Researcher: The target is a bacterial phosphoribosyl-ATP pyrophosphatase, with this sequence: MDIIKELYSVILDRQKNPEEGSYTNYLLGKGTEKICKKVGEEAVETAIAAAKGNKSEVIAEIADLEYHVLVLMADMGITLDDVEKELRSRR

The starting nanobody is: QLQLVESGGGLVQAGGSMRLSCAASGSVAGYFMGWHRQAPGKQRELVAAIYDDSTDYDDSVKGRFTISRDNTKNTVYLQMNSLKVEDTAVYYCAREDSLLTPGSLYWGQGTQVTVSS

Modeller: All structures and binding changes here are computed rather than measured, and reflect how a structure prediction model rates each variant's interface.

Researcher: What does the first trial, E96K+S98Q in the binder's CDR3, do?

Modeller: It scores far below the start. Binder E96 forms a salt bridge with target R14, rests against S22 and hydrogen-bonds to the backbone of Y23, while binder S98 only grazes R14. The variant has no reliable placement, so its contacts are unknown. A lysine beside R14 would plausibly turn attraction into repulsion, though this trial cannot separate the substitutions.

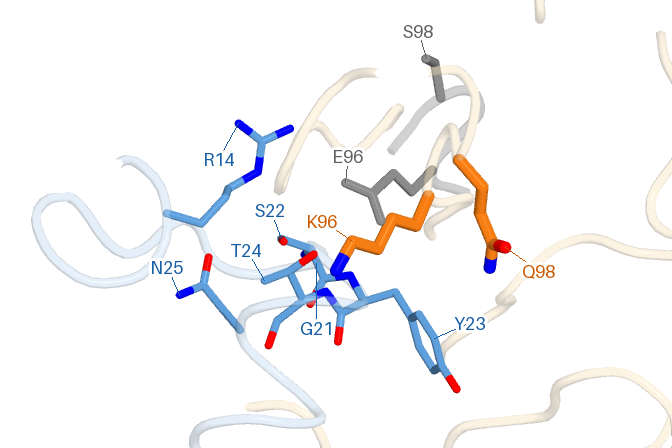
E96K+S98Q laid onto the earlier design's pose, with old side chains gray, new ones orange and target residues, including R14, S22 and Y23, blue. Each close-up shows one of several predicted models, with close polar atoms joined by dashes; the text goes by what most predictions agree on, which may be fewer bonds.

Researcher: How about E96Y+G103S, also in CDR3?

Modeller: That is expected to be a much weaker binder, and again its position is uncertain. Binder G103 originally just brushes target E19. Tyrosine at 96 removes the charge that pairs with target R14 and adds bulk, making it the likelier cause.

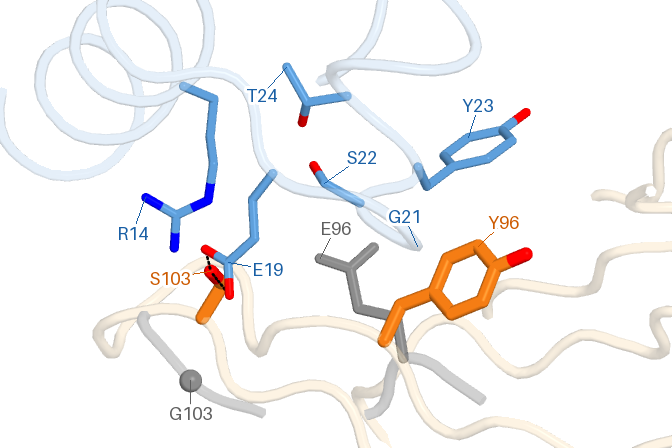
E96Y+G103S near target R14, E19, S22 and Y23.

Researcher: What happens with L100F in the same loop?

Modeller: It scores about level with the start, which remains the running best. Binder L100 lies against I3 and L7 on a target helix. Phenylalanine keeps those hydrophobic contacts and also reaches target E6, while binder H36 loses its hydrogen bond and packing with target E20. The patch seems to accept either side chain.

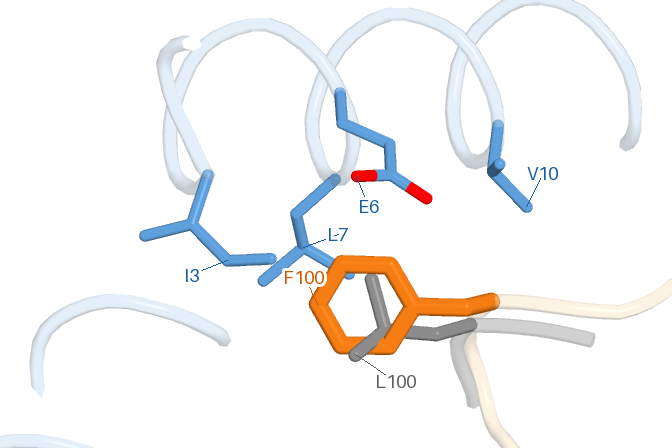
L100F beside target I3, E6, L7 and V10.

Researcher: And next door, L99I?

Modeller: It is computed to be roughly neutral and is not kept. Binder L99 sits against target Y23 and Y67. Isoleucine, equally large but branched nearer the backbone, retains both and adds target L7 without evident benefit.

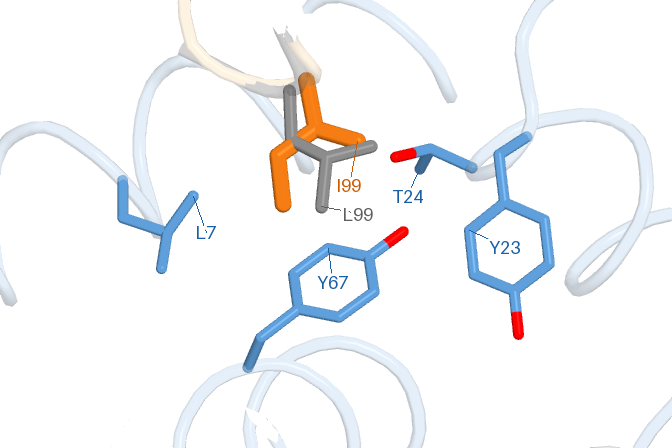
L99I among target L7, Y23 and Y67.

Researcher: What does E96V+L99F give?

Modeller: The pair is computed to be strongly unfavorable, with no trustworthy bound arrangement. Valine cannot replace the glutamate's polar bonds to target R14 and the Y23 backbone. Phenylalanine might also crowd target Y23 and Y67, but its own effect is unknown.

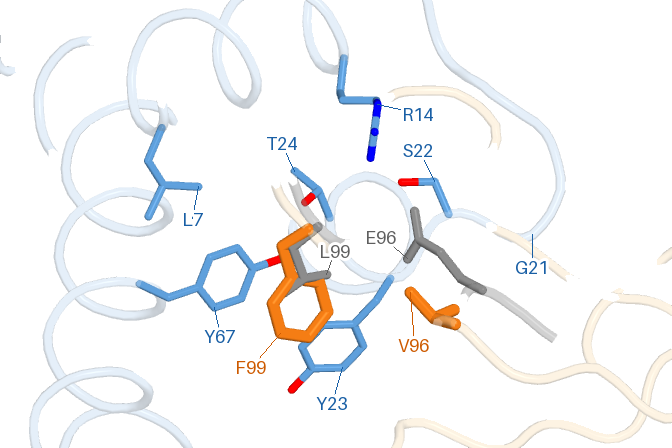
E96V+L99F with target L7, R14, Y23 and Y67.

Researcher: What about E96Y alone?

Modeller: It scores far below the start, and the nanobody cannot be placed with confidence. This substitution is therefore damaging even without G103S. The likely reason is that a carboxylate can both pair with target R14 and accept a hydrogen bond from the Y23 backbone, a role that a bulky, neutral ring fills poorly.

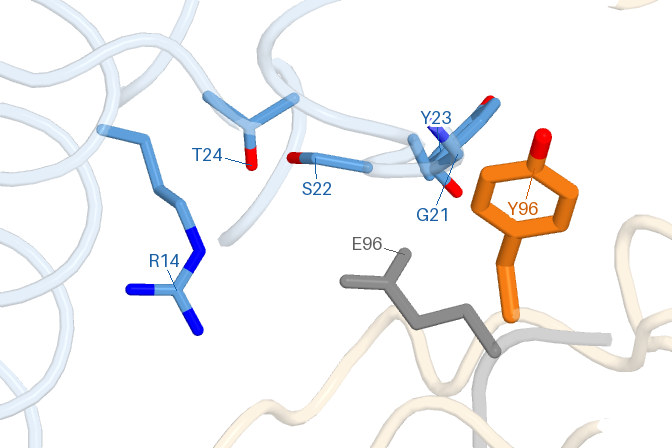
E96Y beside target R14, S22 and Y23.

Researcher: How does E96R+L100N fare?

Modeller: It is expected to bind much more weakly, and no dependable complex emerges. Arginine brings positive charge toward target R14, and asparagine offers a polar amide where leucine meets the nonpolar target I3 and L7. Either could contribute.

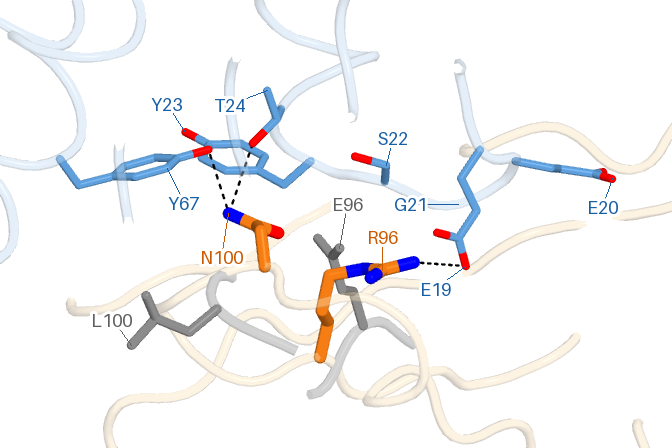
E96R+L100N with target E20, S22, Y23 and Y67.

Researcher: Turning to CDR2, what does D56R do?

Modeller: It is computed to be highly unfavorable, so the start is still the running best. Binder D56 touches and hydrogen-bonds to target Y26 and forms a salt bridge with K30. The arginine variant's placement is too uncertain to read, but a long, positive side chain probably suits that lysine's surroundings poorly.

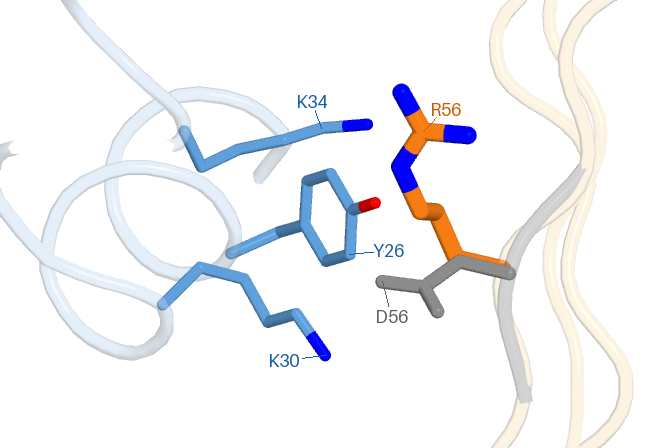
D56R laid onto the earlier design's pose, near target Y26, K30 and K34.

Researcher: And L105S, in CDR3?

Modeller: This one scores above the start and becomes the running best. Binder L105 presses against E19 and G21 in a target loop, whereas serine only skims E20, G21 and S22. Binder F32 gains contact with target G21, and the binder's G103 backbone hydrogen-bonds to target E19, although binder H36 lets go of target E20. A small, polar residue may let this loop settle more comfortably.

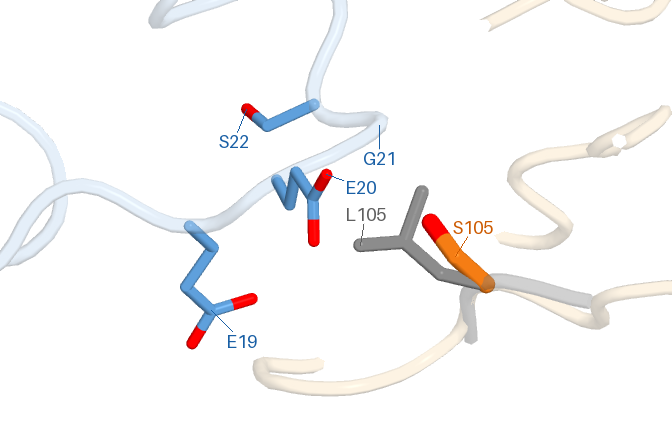
L105S beside target E19, E20, G21 and S22.

Researcher: With S105 in place, what comes of Y51R+D52K in CDR2?

Modeller: The result is expected to be a stronger binder, and both substitutions carry forward. Binder D52 sits near the similarly charged target E42, whereas lysine forms salt bridges with target E42, E61 and D64. Binder R51 keeps the tyrosine's contact with target Y23 and pairs with D64, despite lying near the positive target K38. The bond from binder G103 to target E19 is lost. Matching this acidic patch probably explains the gain, though neither substitution can be credited alone.

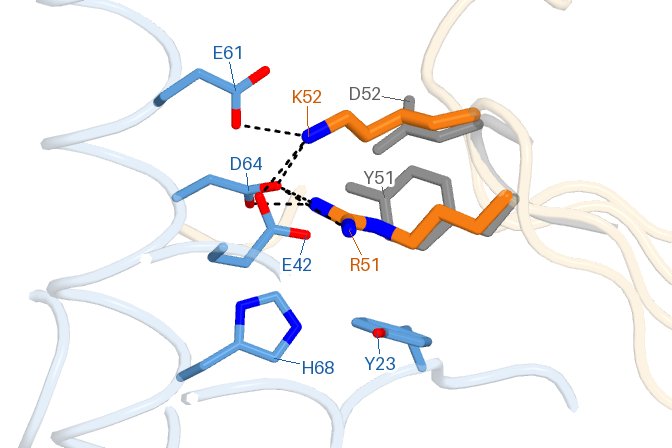
Y51R+D52K with target Y23, E42, E61 and D64.

Researcher: What about K52Y+E96Y?

Modeller: It falls far below the running best, with no credible docking. It removes both the binder charge that pairs with target E42, E61 and D64 and the one that pairs with target R14. Since E96Y is already damaging alone in the starting design, this says little about K52Y.

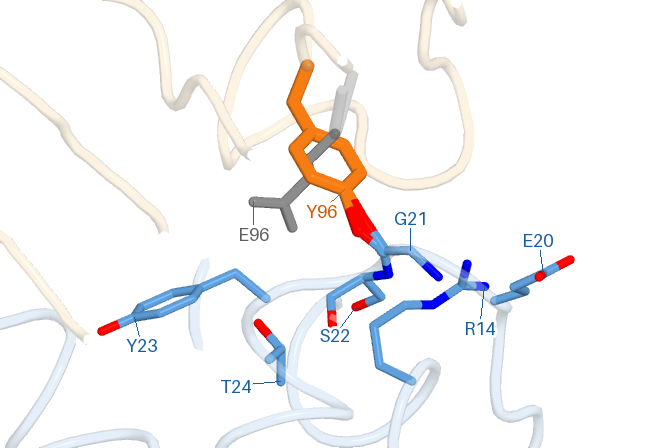
E96Y near target R14, E20, S22 and Y23.

Researcher: How does E96Q+S105V compare?

Modeller: It is computed to be very unfavorable. Glutamine keeps the contact with target S22 and the bond to the Y23 backbone, but loses the R14 salt bridge. In the running best, binder S105 hydrogen-bonds to the backbone of target E20 and G21; valine merely leans on G21, which binder F32 no longer touches. New contacts elsewhere, including a salt bridge from binder D56 to target K34, do not compensate. The missing charge, the missing hydroxyl or both may be responsible.

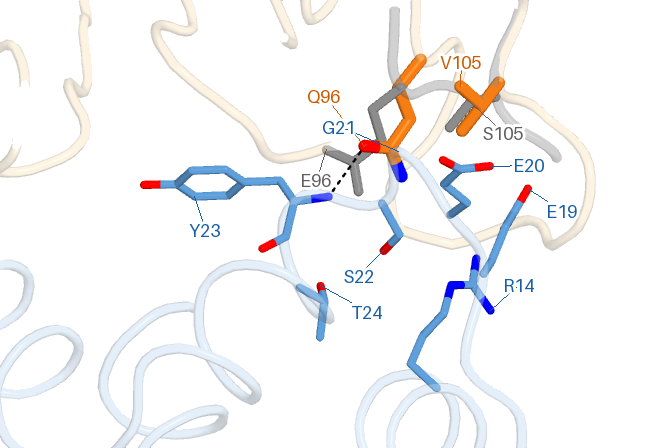
E96Q+S105V with target R14, E20, G21, S22 and Y23.

Researcher: What does F32Y+G103S do, across CDR1 and CDR3?

Modeller: A much weaker binder is expected. Binder F32 nestles against target G21, S22, Y23 and Y26, while tyrosine keeps only Y23 and the nanobody shifts. Binder S103 gains hydrogen bonds to target E19, and salt bridges appear at target K30 and K34, but binder R51 loses target Y23 and binder K52 loses target E42. The added hydroxyl at 32 may fit poorly, though the trial does not isolate it.

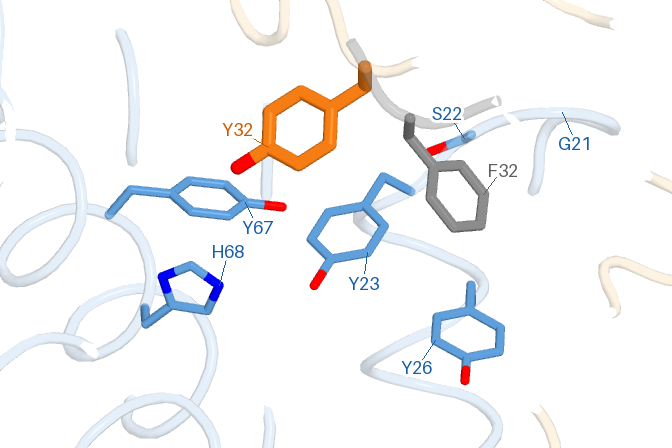
F32Y among target G21, S22, Y23 and Y26.

Researcher: And R51K, in CDR2?

Modeller: It scores far below the running best. Lysine still touches target Y23 but loses the salt bridge to D64, and no longer sitting close to target K38 does not make up for it. Positive charge alone seems insufficient: arginine's longer reach and broad guanidinium group may be what engages D64.

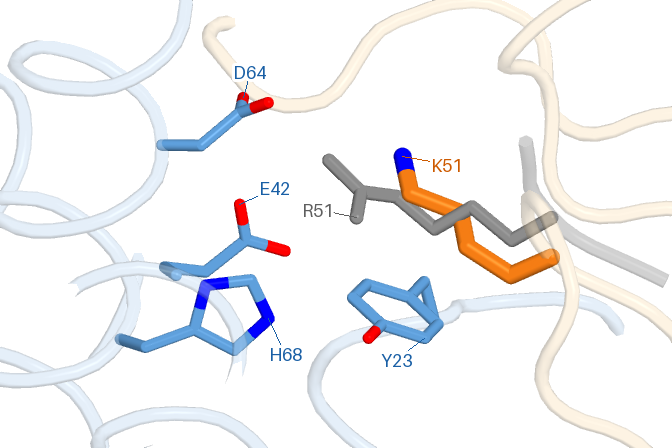
R51K near target Y23, E42, D64 and H68.

Researcher: What happens with L99I+L100F together?

Modeller: The combination is computed to be favorable and becomes the running best. Binder I99 keeps the leucine's contact with target Y67 and adds L7, while binder F100 keeps target I3 and L7 and adds E6. Binder D56 also gains a salt bridge to target K34, and the binder's G103 backbone bonds to target E19 again. Fuller coverage of the hydrophobic patch may help. Each substitution is neutral alone in the starting design, and the contacts do not settle whether the gain needs the pairing or the intervening changes.

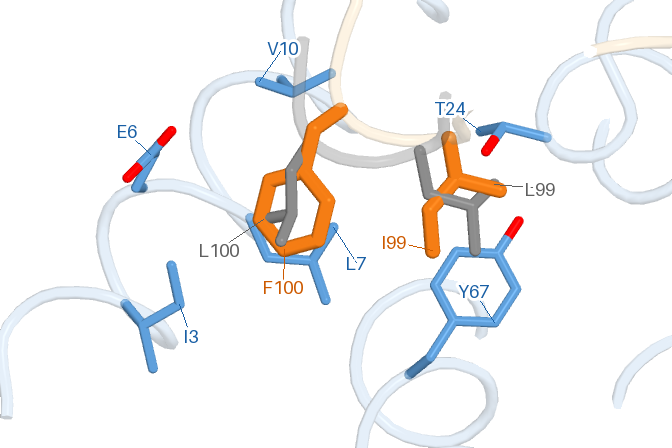
L99I+L100F against target I3, E6, L7 and Y67.

Researcher: What about K52Y+D56A in CDR2?

Modeller: That variant is expected to be a far weaker binder and is not kept. Tyrosine at 52 gives up the salt bridges to target E42, E61 and D64 and finds no lasting partner. Alanine at 56 loses target Y26, K30 and K34, touching Y23 instead. The nanobody moves, making new hydrogen bonds to target K34, K38 and E42, while binder F32 comes away from target G21, S22 and Y26. The two charged residues probably help hold its orientation, but their shares are unresolved.

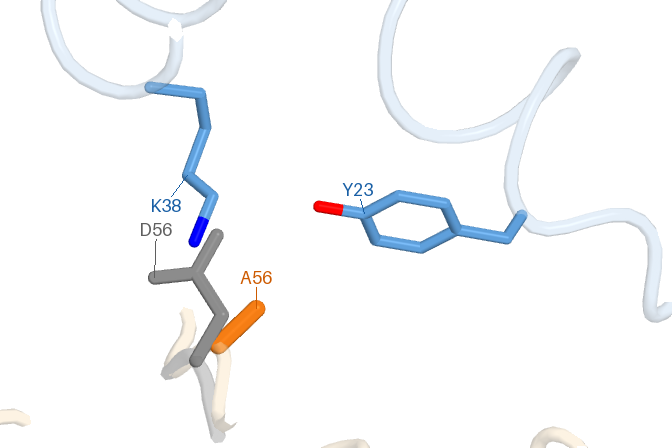
D56A with the old binder laid onto the new pose, near target Y23 and K38.

Researcher: Which design is best overall?

Modeller: The one carrying Y51R+D52K+L99I+L100F+L105S, which scores far above the start and has a confidently predicted interface: QLQLVESGGGLVQAGGSMRLSCAASGSVAGYFMGWHRQAPGKQRELVAAIRKDSTDYDDSVKGRFTISRDNTKNTVYLQMNSLKVEDTAVYYCAREDSIFTPGSSYWGQGTQVTVSS

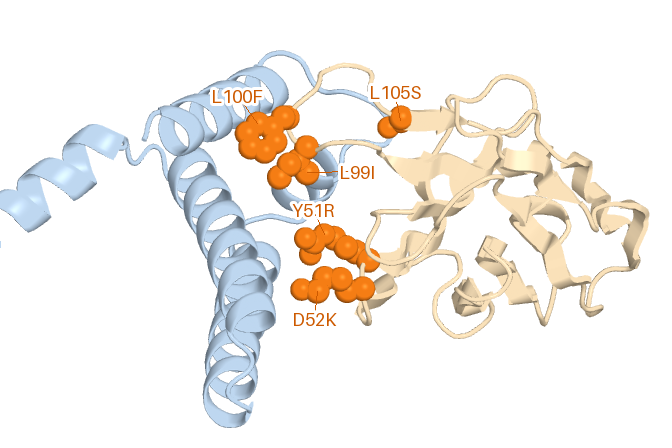
The whole final complex, with the target pale blue, the binder pale orange and side chains that differ from the start as orange spheres.

Researcher: So what does this target want from a binder?

Modeller: The predictions favor matched charges in CDR2: arginine at 51 for target D64, lysine at 52 for target E42, E61 and D64, and aspartate at 56 for target Y26, K30 and K34. Around the target's E19 to S22 loop and neighboring Y23, they favor phenylalanine at 32, a small, polar serine at 105 and glutamate at 96, with binder framework residues R44 and W107 meeting target E20. Hydrophobic side chains at 99 and 100, best as isoleucine and phenylalanine together, cover target I3, L7 and Y67.

Every variant replacing binder E96 scores far lower, although its salt bridge may not be the whole reason. In the final model, E96 retains target S22 and the Y23 backbone, while target R14 bonds to the backbone of binder T101. The predictions also argue against lysine at 51 and arginine at 56. Tyrosine at 32 or 52, alanine at 56 and valine at 105 deserve caution, though each appears only alongside another substitution.